Reading the interface between a nanobody and a bacterial ABM domain

The target is a bacterial ABM domain-containing protein. The site spans a helical surface and a neighboring stretch of strand and loop. All structures and binding effects described here are computed predictions, not laboratory measurements.

Target sequence: MIKVIARSVIKENHLTDALSLYKLLVAETVKEQGCISYELFQELDDPNNLTLVEEWDDMDALKRHTQTSHFVTLVEKLAAYEKELPVLIYKKLF

Starting nanobody: EVQLVESGGGVVQPGGSLRLSCAASGFTFRGYGMYWYRQAAGIERELIASITWDGSTEYVKSVKGRFTISRDNSENTMYLQMNSLRAEDTGLYYCAKANLNLFVEGLLSPDLINYWGQGTLVTVSS

Predicted starting complex, target first:
């Protein structure tokens, strides 16, 4: 099992558009084989700071996710609305 | 269709310099981190440098201080300036794109790279 943390800062006045795309991304991603969880969180004190918290069976599942049409298409559309921070990938120790 | 085309490889003497280019098309270049890998004969491809969408850079220890990665978002091009070249720098140099925005210090393996160029050969010999 691997954990993925993907943070994004949404550009001013683009939050509604970004959330619509994230809603579609989450809805399709949770259907993927090997997706354990895929959830979007918003920072309480900064509404434009969004974080995907993801769990995948293994690296192969994550790689397949990055090749799906919903990921490729929606992430390209999101690029207009956000500044994406580098993704952090973790293995579970305990 | 995502395309990555490397150029600038060649034969150079030890201590010399080369500048590699990676021309990118088929995606929103400014929105993605970009990576240089190299492959010596009989060895797996190794990450050597990365640059984030906003221009932050990271290098492996063996090239830090000698190589400089940069990008020109108006030309959809990434560069690798290689100075003080050594025989151990000989190999095929690949530019790479992941669909995830990865960083050098993360779990960045070739398995998460989605697109590769064909490579440009750098030979360091006297």
């Amino acid at each position: 099992m691997i954990k993925v943390i993907a943070r994004s800062v949404i550009k001013e006045n683009h939050l509604t558009d970004a959330l619509s795309l994230y809603k579609l991304l989450v809805a399709e991603t949770v259907k993927e084989q090997g997706c354990i969880s895929y959830e979007l969180f918003q920072e309480l004190d900064d509404p434009n700071n969004l974080t995907l918290v993801e769990e995948w069976d293994d690296m192969d599942a994550l790689k397949r996710h990055t090749q799906t049409s919903h990921f490729v298409t929606l992430v390209e559309k999101l690029a207009a609305y956000e500044k994406e921070l580098p993704v952090l990938i973790y293995k579970k120790l305990f | 269709e995502v395309q990555l085309v490397e150029s600038g490889g060649g034969v150079v003497q030890p201590g010399g310099s080369l500048r590699l280019s990676c021309a990118a098309s088929g995606f929103t270049f400014r929105g993605y981190g970009m990576y240089w890998y190299r492959q010596a004969a009989g060895i797996e491809r190794e990450l050597i440098a990365s640059i984030t969408w906003d221009g932050s850079t990271e290098y492996v220890k063996s090239v830090k201080g000698r190589f400089t990665i940069s990008r020109d978002n108006s030309e959809n091009t990434m560069y690798l300036q290689m100075n003080s070249l050594r025989a151990e720098d000989t190999g095929l140099y690949y530019c790479a794109k992941a669909n995830l925005n990865l960083f050098v210090e993360g779990l960045l393996s070739p398995d998460l790279i989605n697109y590769w160029g064909q490579g440009t050969l750098v030979t360091v010999s006297s």

Numbering is sequential along each chain and follows no antibody scheme. In CDR1, the nanobody's T28 and Y32 hydrogen-bond to target E76, and in CDR2, W53 lies against target K83 and E84. CDR3 sets L100 and L112 on the helical surface, while N101 bonds to the backbone of target E84 and V87. Each step edits the baseline, the best nanobody so far.

The first step combines Y to D at position 32 with N to G at position 101, and is predicted to be severely damaging. No reliable pose emerges. Plausibly, aspartate repels target E76, and glycine has no side chain to bond to target E84.

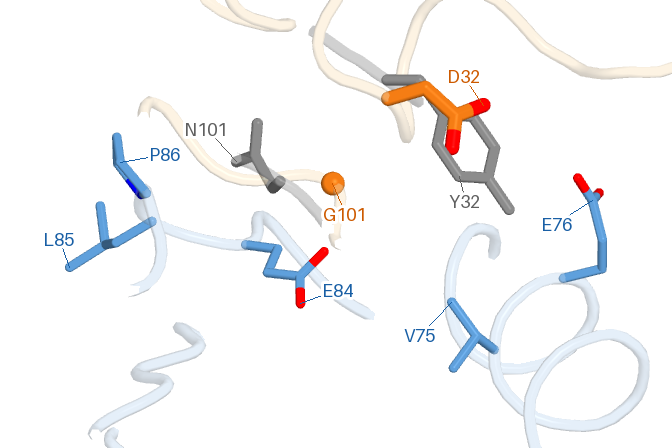
Y to D at 32 and N to G at 101, laid onto the earlier pose near target E76 and E84, with old side chains gray, new ones orange and target residues blue. Dashes in these pictures mark polar contacts in a single prediction; some don't hold up in repeat predictions, and the text doesn't count them.

I to Y at position 113 scores far below the baseline. The isoleucine only grazes target K63 and the variant cannot be placed with confidence, so the contacts leave this loss unexplained.

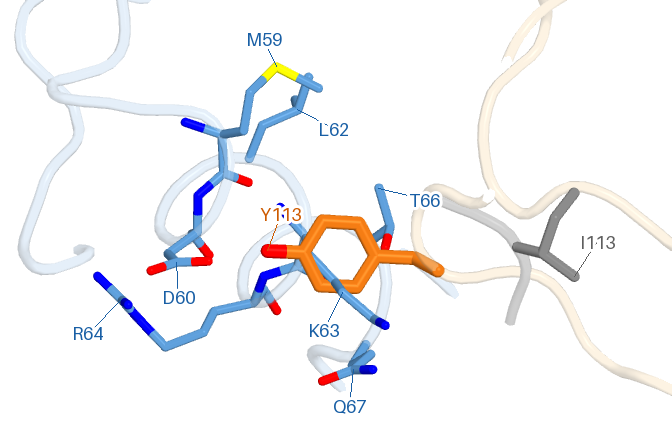
I to Y at 113, laid onto the earlier pose near target K63 and T66.

L to I at position 100, with D to P at position 111, is strongly disfavored by the calculation, and its pose is uncertain. L100 rests on target L62, T66 and F71, where a differently branched side chain may fit poorly. Proline may also distort the backbone through which D111 bonds to target K63.

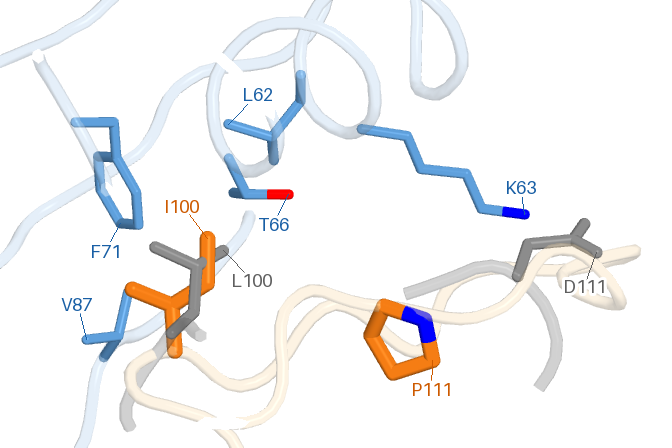
L to I at 100 and D to P at 111, with target L62, K63 and F71.

Next come G to E at position 106 and D to V at position 111, together computed to be highly unfavorable. G106 has no steady partner, while the backbone of D111 bonds to target K63. A disturbed CDR3 shape is possible, but there is no dependable pose to confirm it.

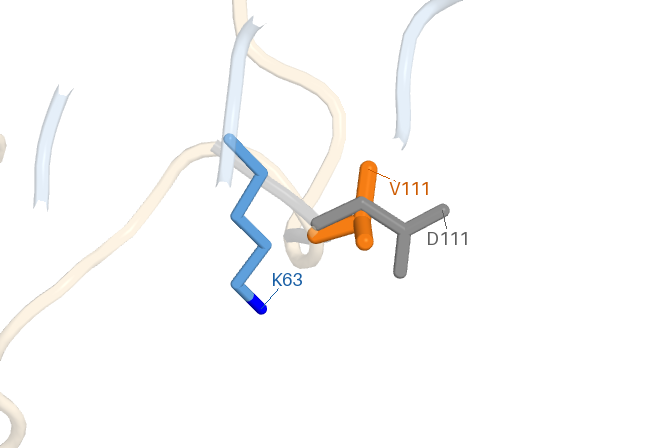
D to V at 111, laid onto the earlier pose beside target K63.

With R to S at position 30 and Y to F at position 32, the nanobody is predicted to bind more tightly, and both edits enter the baseline. Residue 32 leaves target E76 for V75, a hydrophobic partner suited to phenylalanine, and binder D111 loses its bond to target K63. Residue 30 makes no lasting contact in either form. Neither edit can take the credit alone.

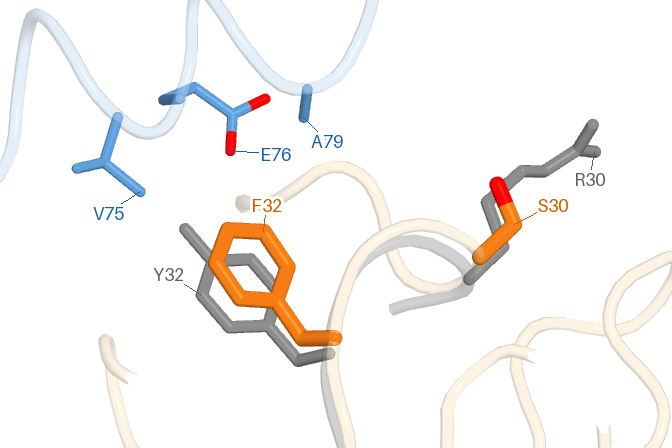
R to S at 30 and Y to F at 32, near target V75, E76 and A79.

W to R at position 53, paired with N to Y at position 101, scores below the new baseline. Arginine gains a salt bridge to target E84 but gives up the packing against target K83, and both edited residues lose their bonds to the E84 backbone. The charge pair apparently does not repay those losses.

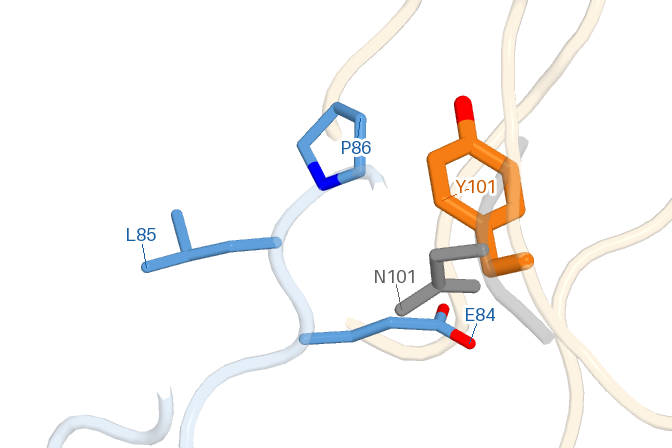
N to Y at 101, beside target E84, L85 and P86.

T to H at position 28 is predicted to be tolerated, with no clear gain, so threonine stays. Histidine keeps the backbone bond to target E76 and trades the side-chain bond for packing on target A79, seemingly an even exchange.

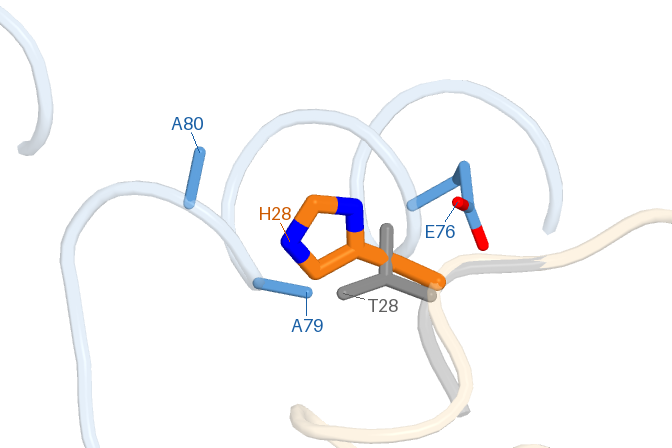
T to H at 28, with target E76, A79 and A80.

The calculation disfavors N to W at position 101 combined with D to Q at position 111. Glutamine adds bonds to target D60 and K63. Tryptophan still meets target P86 and V87 but drops the bond to the E84 backbone, which may matter more than the additions.

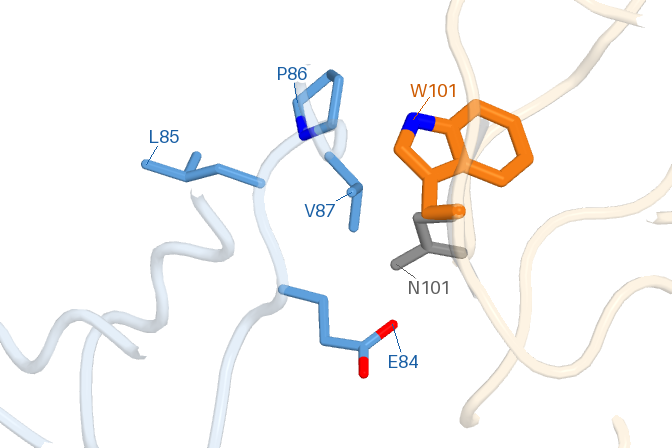
N to W at 101, along target E84 to V87.

A variant with W to R at position 53 and P to G at position 110 is predicted to bind more weakly. Arginine bonds to the backbone of target A79 and E82 instead of E84, and again leaves K83. Residue 110 has no steady contact either way, though glycine could loosen CDR3.

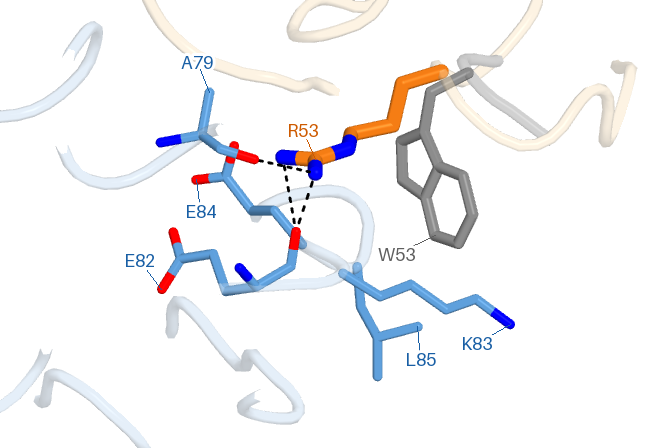
W to R at 53, near target A79, E82, K83 and E84.

G to Y at position 31 scores level with the baseline and is not kept. Glycine makes no steady contact, whereas the ring covers target A79 and A80. Binder W53 meanwhile loses its bond to target E84, perhaps cancelling the benefit.

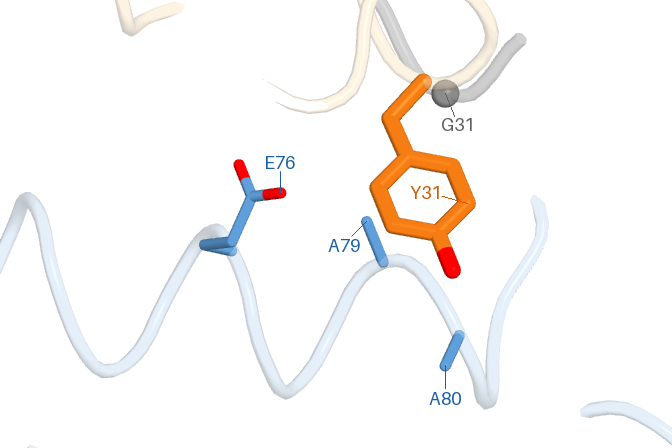
G to Y at 31, near target E76, A79 and A80.

T to N at position 52 is predicted to be advantageous and is carried forward. Either residue merely brushes target P86. Nearby, binder N101 gains packing on target L85 and binder F103 leaves target L88, but the contacts offer no clear explanation.

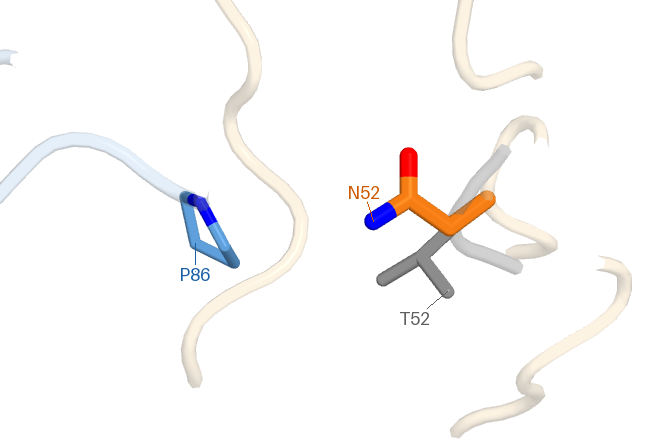
T to N at 52, beside target P86.

On its own, N to I at position 101 is computed to be very unfavorable. Isoleucine preserves the packing along target E84, L85 and P86 and the backbone pairing with V87, but cannot hydrogen-bond to the E84 backbone. The likely lesson is that covering a polar backbone group is costly unless the binder supplies a partner for it.

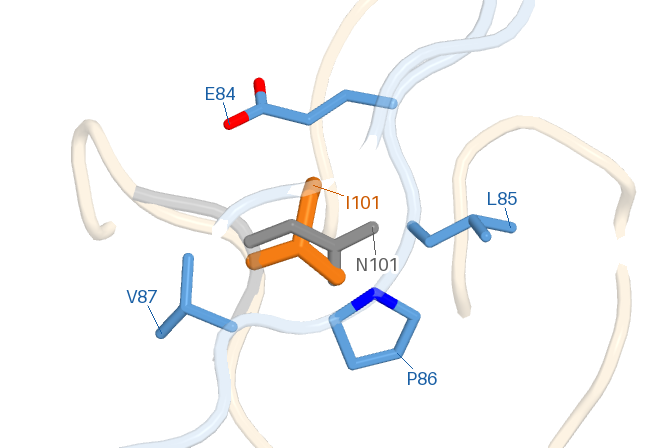
N to I at 101, along target E84 to V87.

G to Y at position 31, now with F to T at position 103, is favored by the calculation, and the pair joins the baseline. This time tyrosine lies on target A79 and E82 and hydrogen-bonds to E82. Threonine only skims target P86, where phenylalanine packed. Since tyrosine alone is neutral in an earlier baseline, its value may depend on the residues at 52 or 103, or threonine may help in its own right.

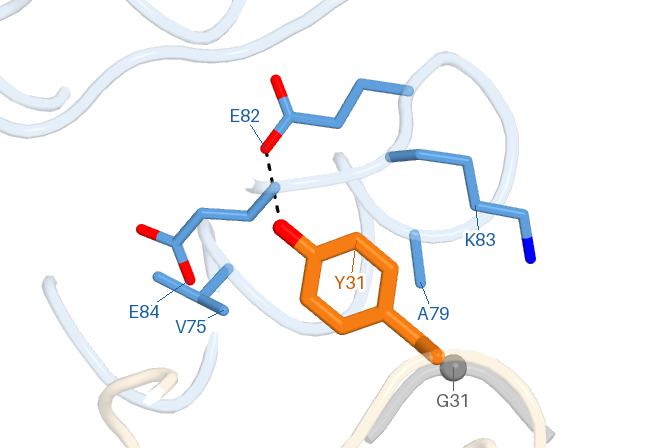
G to Y at 31, with target V75, A79 and E82.

F to Y at position 32 leaves predicted binding about the same, and phenylalanine remains. A bond to target E76 replaces the packing on target V75, which binder Y31 takes up. Either ring seems to serve, hinting that the earlier paired gain owes something to position 30.

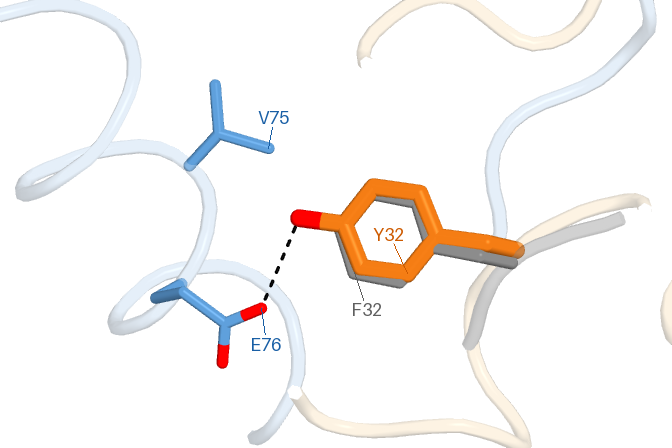
F to Y at 32, beside target V75 and E76.

Y to I at position 31 scores far below the baseline. Isoleucine touches target E76 and A79 but loses both the packing and the bond at E82, probably because it is too short and has no polar tip.

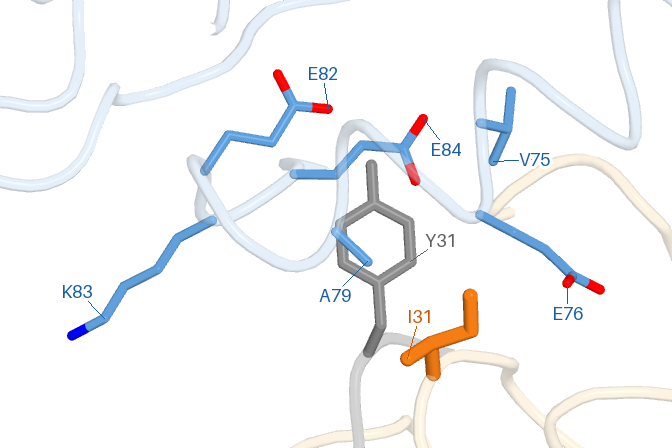
Y to I at 31, near target E76, A79 and E82.

Y to F at position 31 is predicted to be damaging, though less so. The ring contacts target E76, A79 and A80 but no longer E82. Only the hydroxyl is removed, which suggests that its bond to E82 helps hold the ring in a useful place.

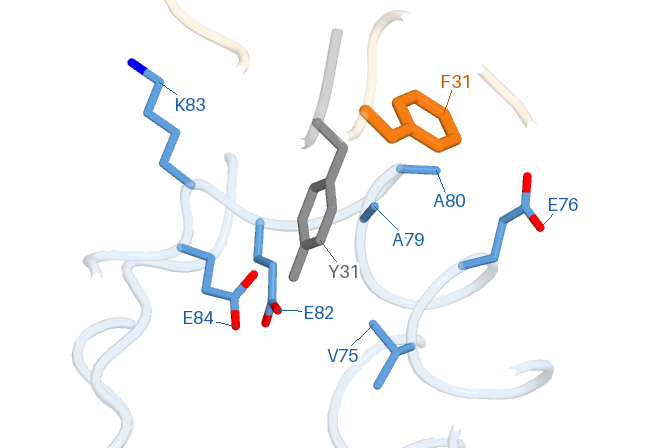
Y to F at 31, near target A79, A80 and E82.

F to H at position 27, with N to H at position 101, is strongly disfavored. Residue 27 loses a faint contact with target E76, while H101 keeps the bond to target E84 but stops packing on it. Binder T28 loses its side-chain bond to target E76, and binder W53 its hold on target K83 and E84. Keeping the bond from position 101 thus appears insufficient when other contacts slip.

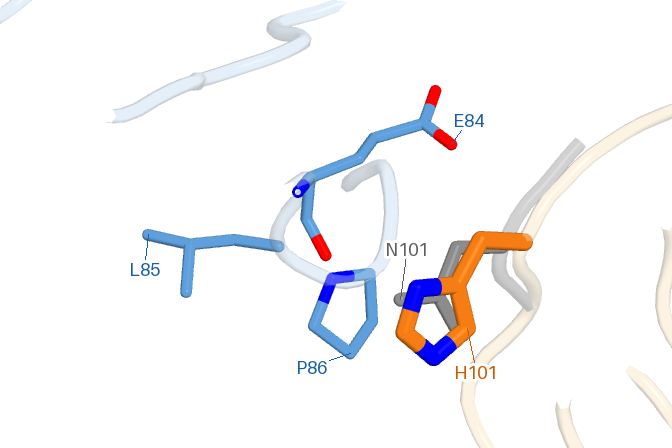
N to H at 101, beside target E84, L85 and P86.

With S to W at position 30 and N to W at position 101, the nanobody is predicted to bind much more weakly. Residue 30 goes from grazing target K83 to packing on target A79, but residue 101 again forfeits its bond to the target E84 backbone. Either bulky ring could contribute to the loss.

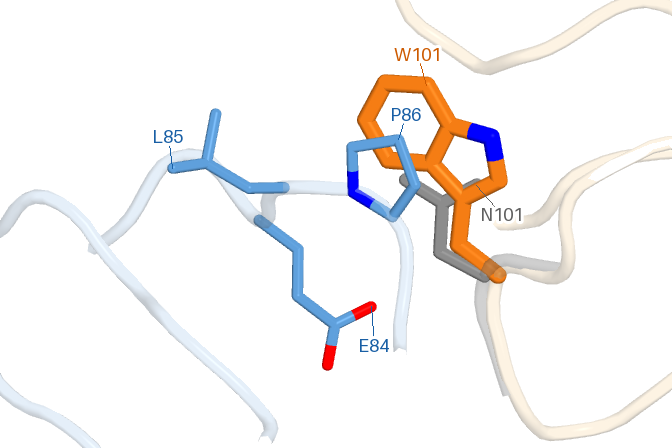
N to W at 101, beside target E84, L85 and P86.

The best design overall scores far above the start and has a confidently predicted interface. It carries R to S at position 30, G to Y at position 31, Y to F at position 32, T to N at position 52 and F to T at position 103.

Final nanobody: EVQLVESGGGVVQPGGSLRLSCAASGFTFSYFGMYWYRQAAGIERELIASINWDGSTEYVKSVKGRFTISRDNSENTMYLQMNSLRAEDTGLYYCAKANLNLTVEGLLSPDLINYWGQGTLVTVSS

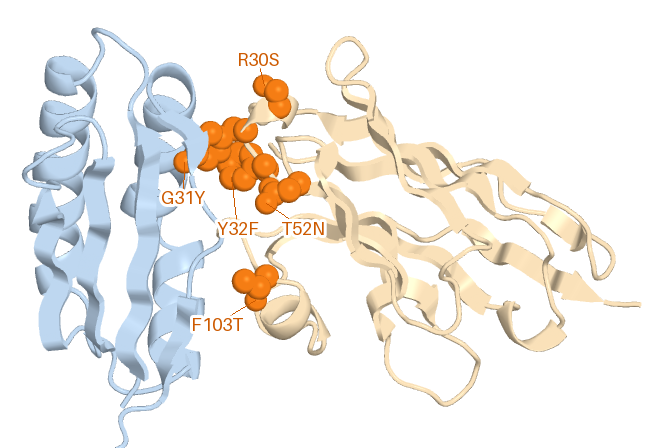
The final complex, with the target pale blue, the binder pale orange and side chains that differ from the start as orange spheres.

The predictions favor a binder that covers the helical surface with hydrophobic side chains and meets the strand and loop with well-placed hydrogen bonds. On the helical side, binder L100 and L112 sit among target M59, L62 and F71, while binder N99 and N114 bond to target T66 and binder T28 to target E76. On the other side, the calculation prefers a compact asparagine at 101 for the backbone of target E84 and V87, tryptophan at 53 against target K83, and tyrosine at 31 reaching target E82. Position 32 accepts phenylalanine or tyrosine. Asparagine at 52 is favored for unclear reasons, and the small polar residues at 30 and 103 are supported only as parts of pairs.

The predictions argue against replacing N101, removing the hydroxyl of Y31 or putting tyrosine at 113. Less certainly, because they come in paired edits, they also disfavor aspartate at 32, arginine at 53 and changes to L100 or D111. Extra contacts count for little here when the existing bonds to the target backbone are the price.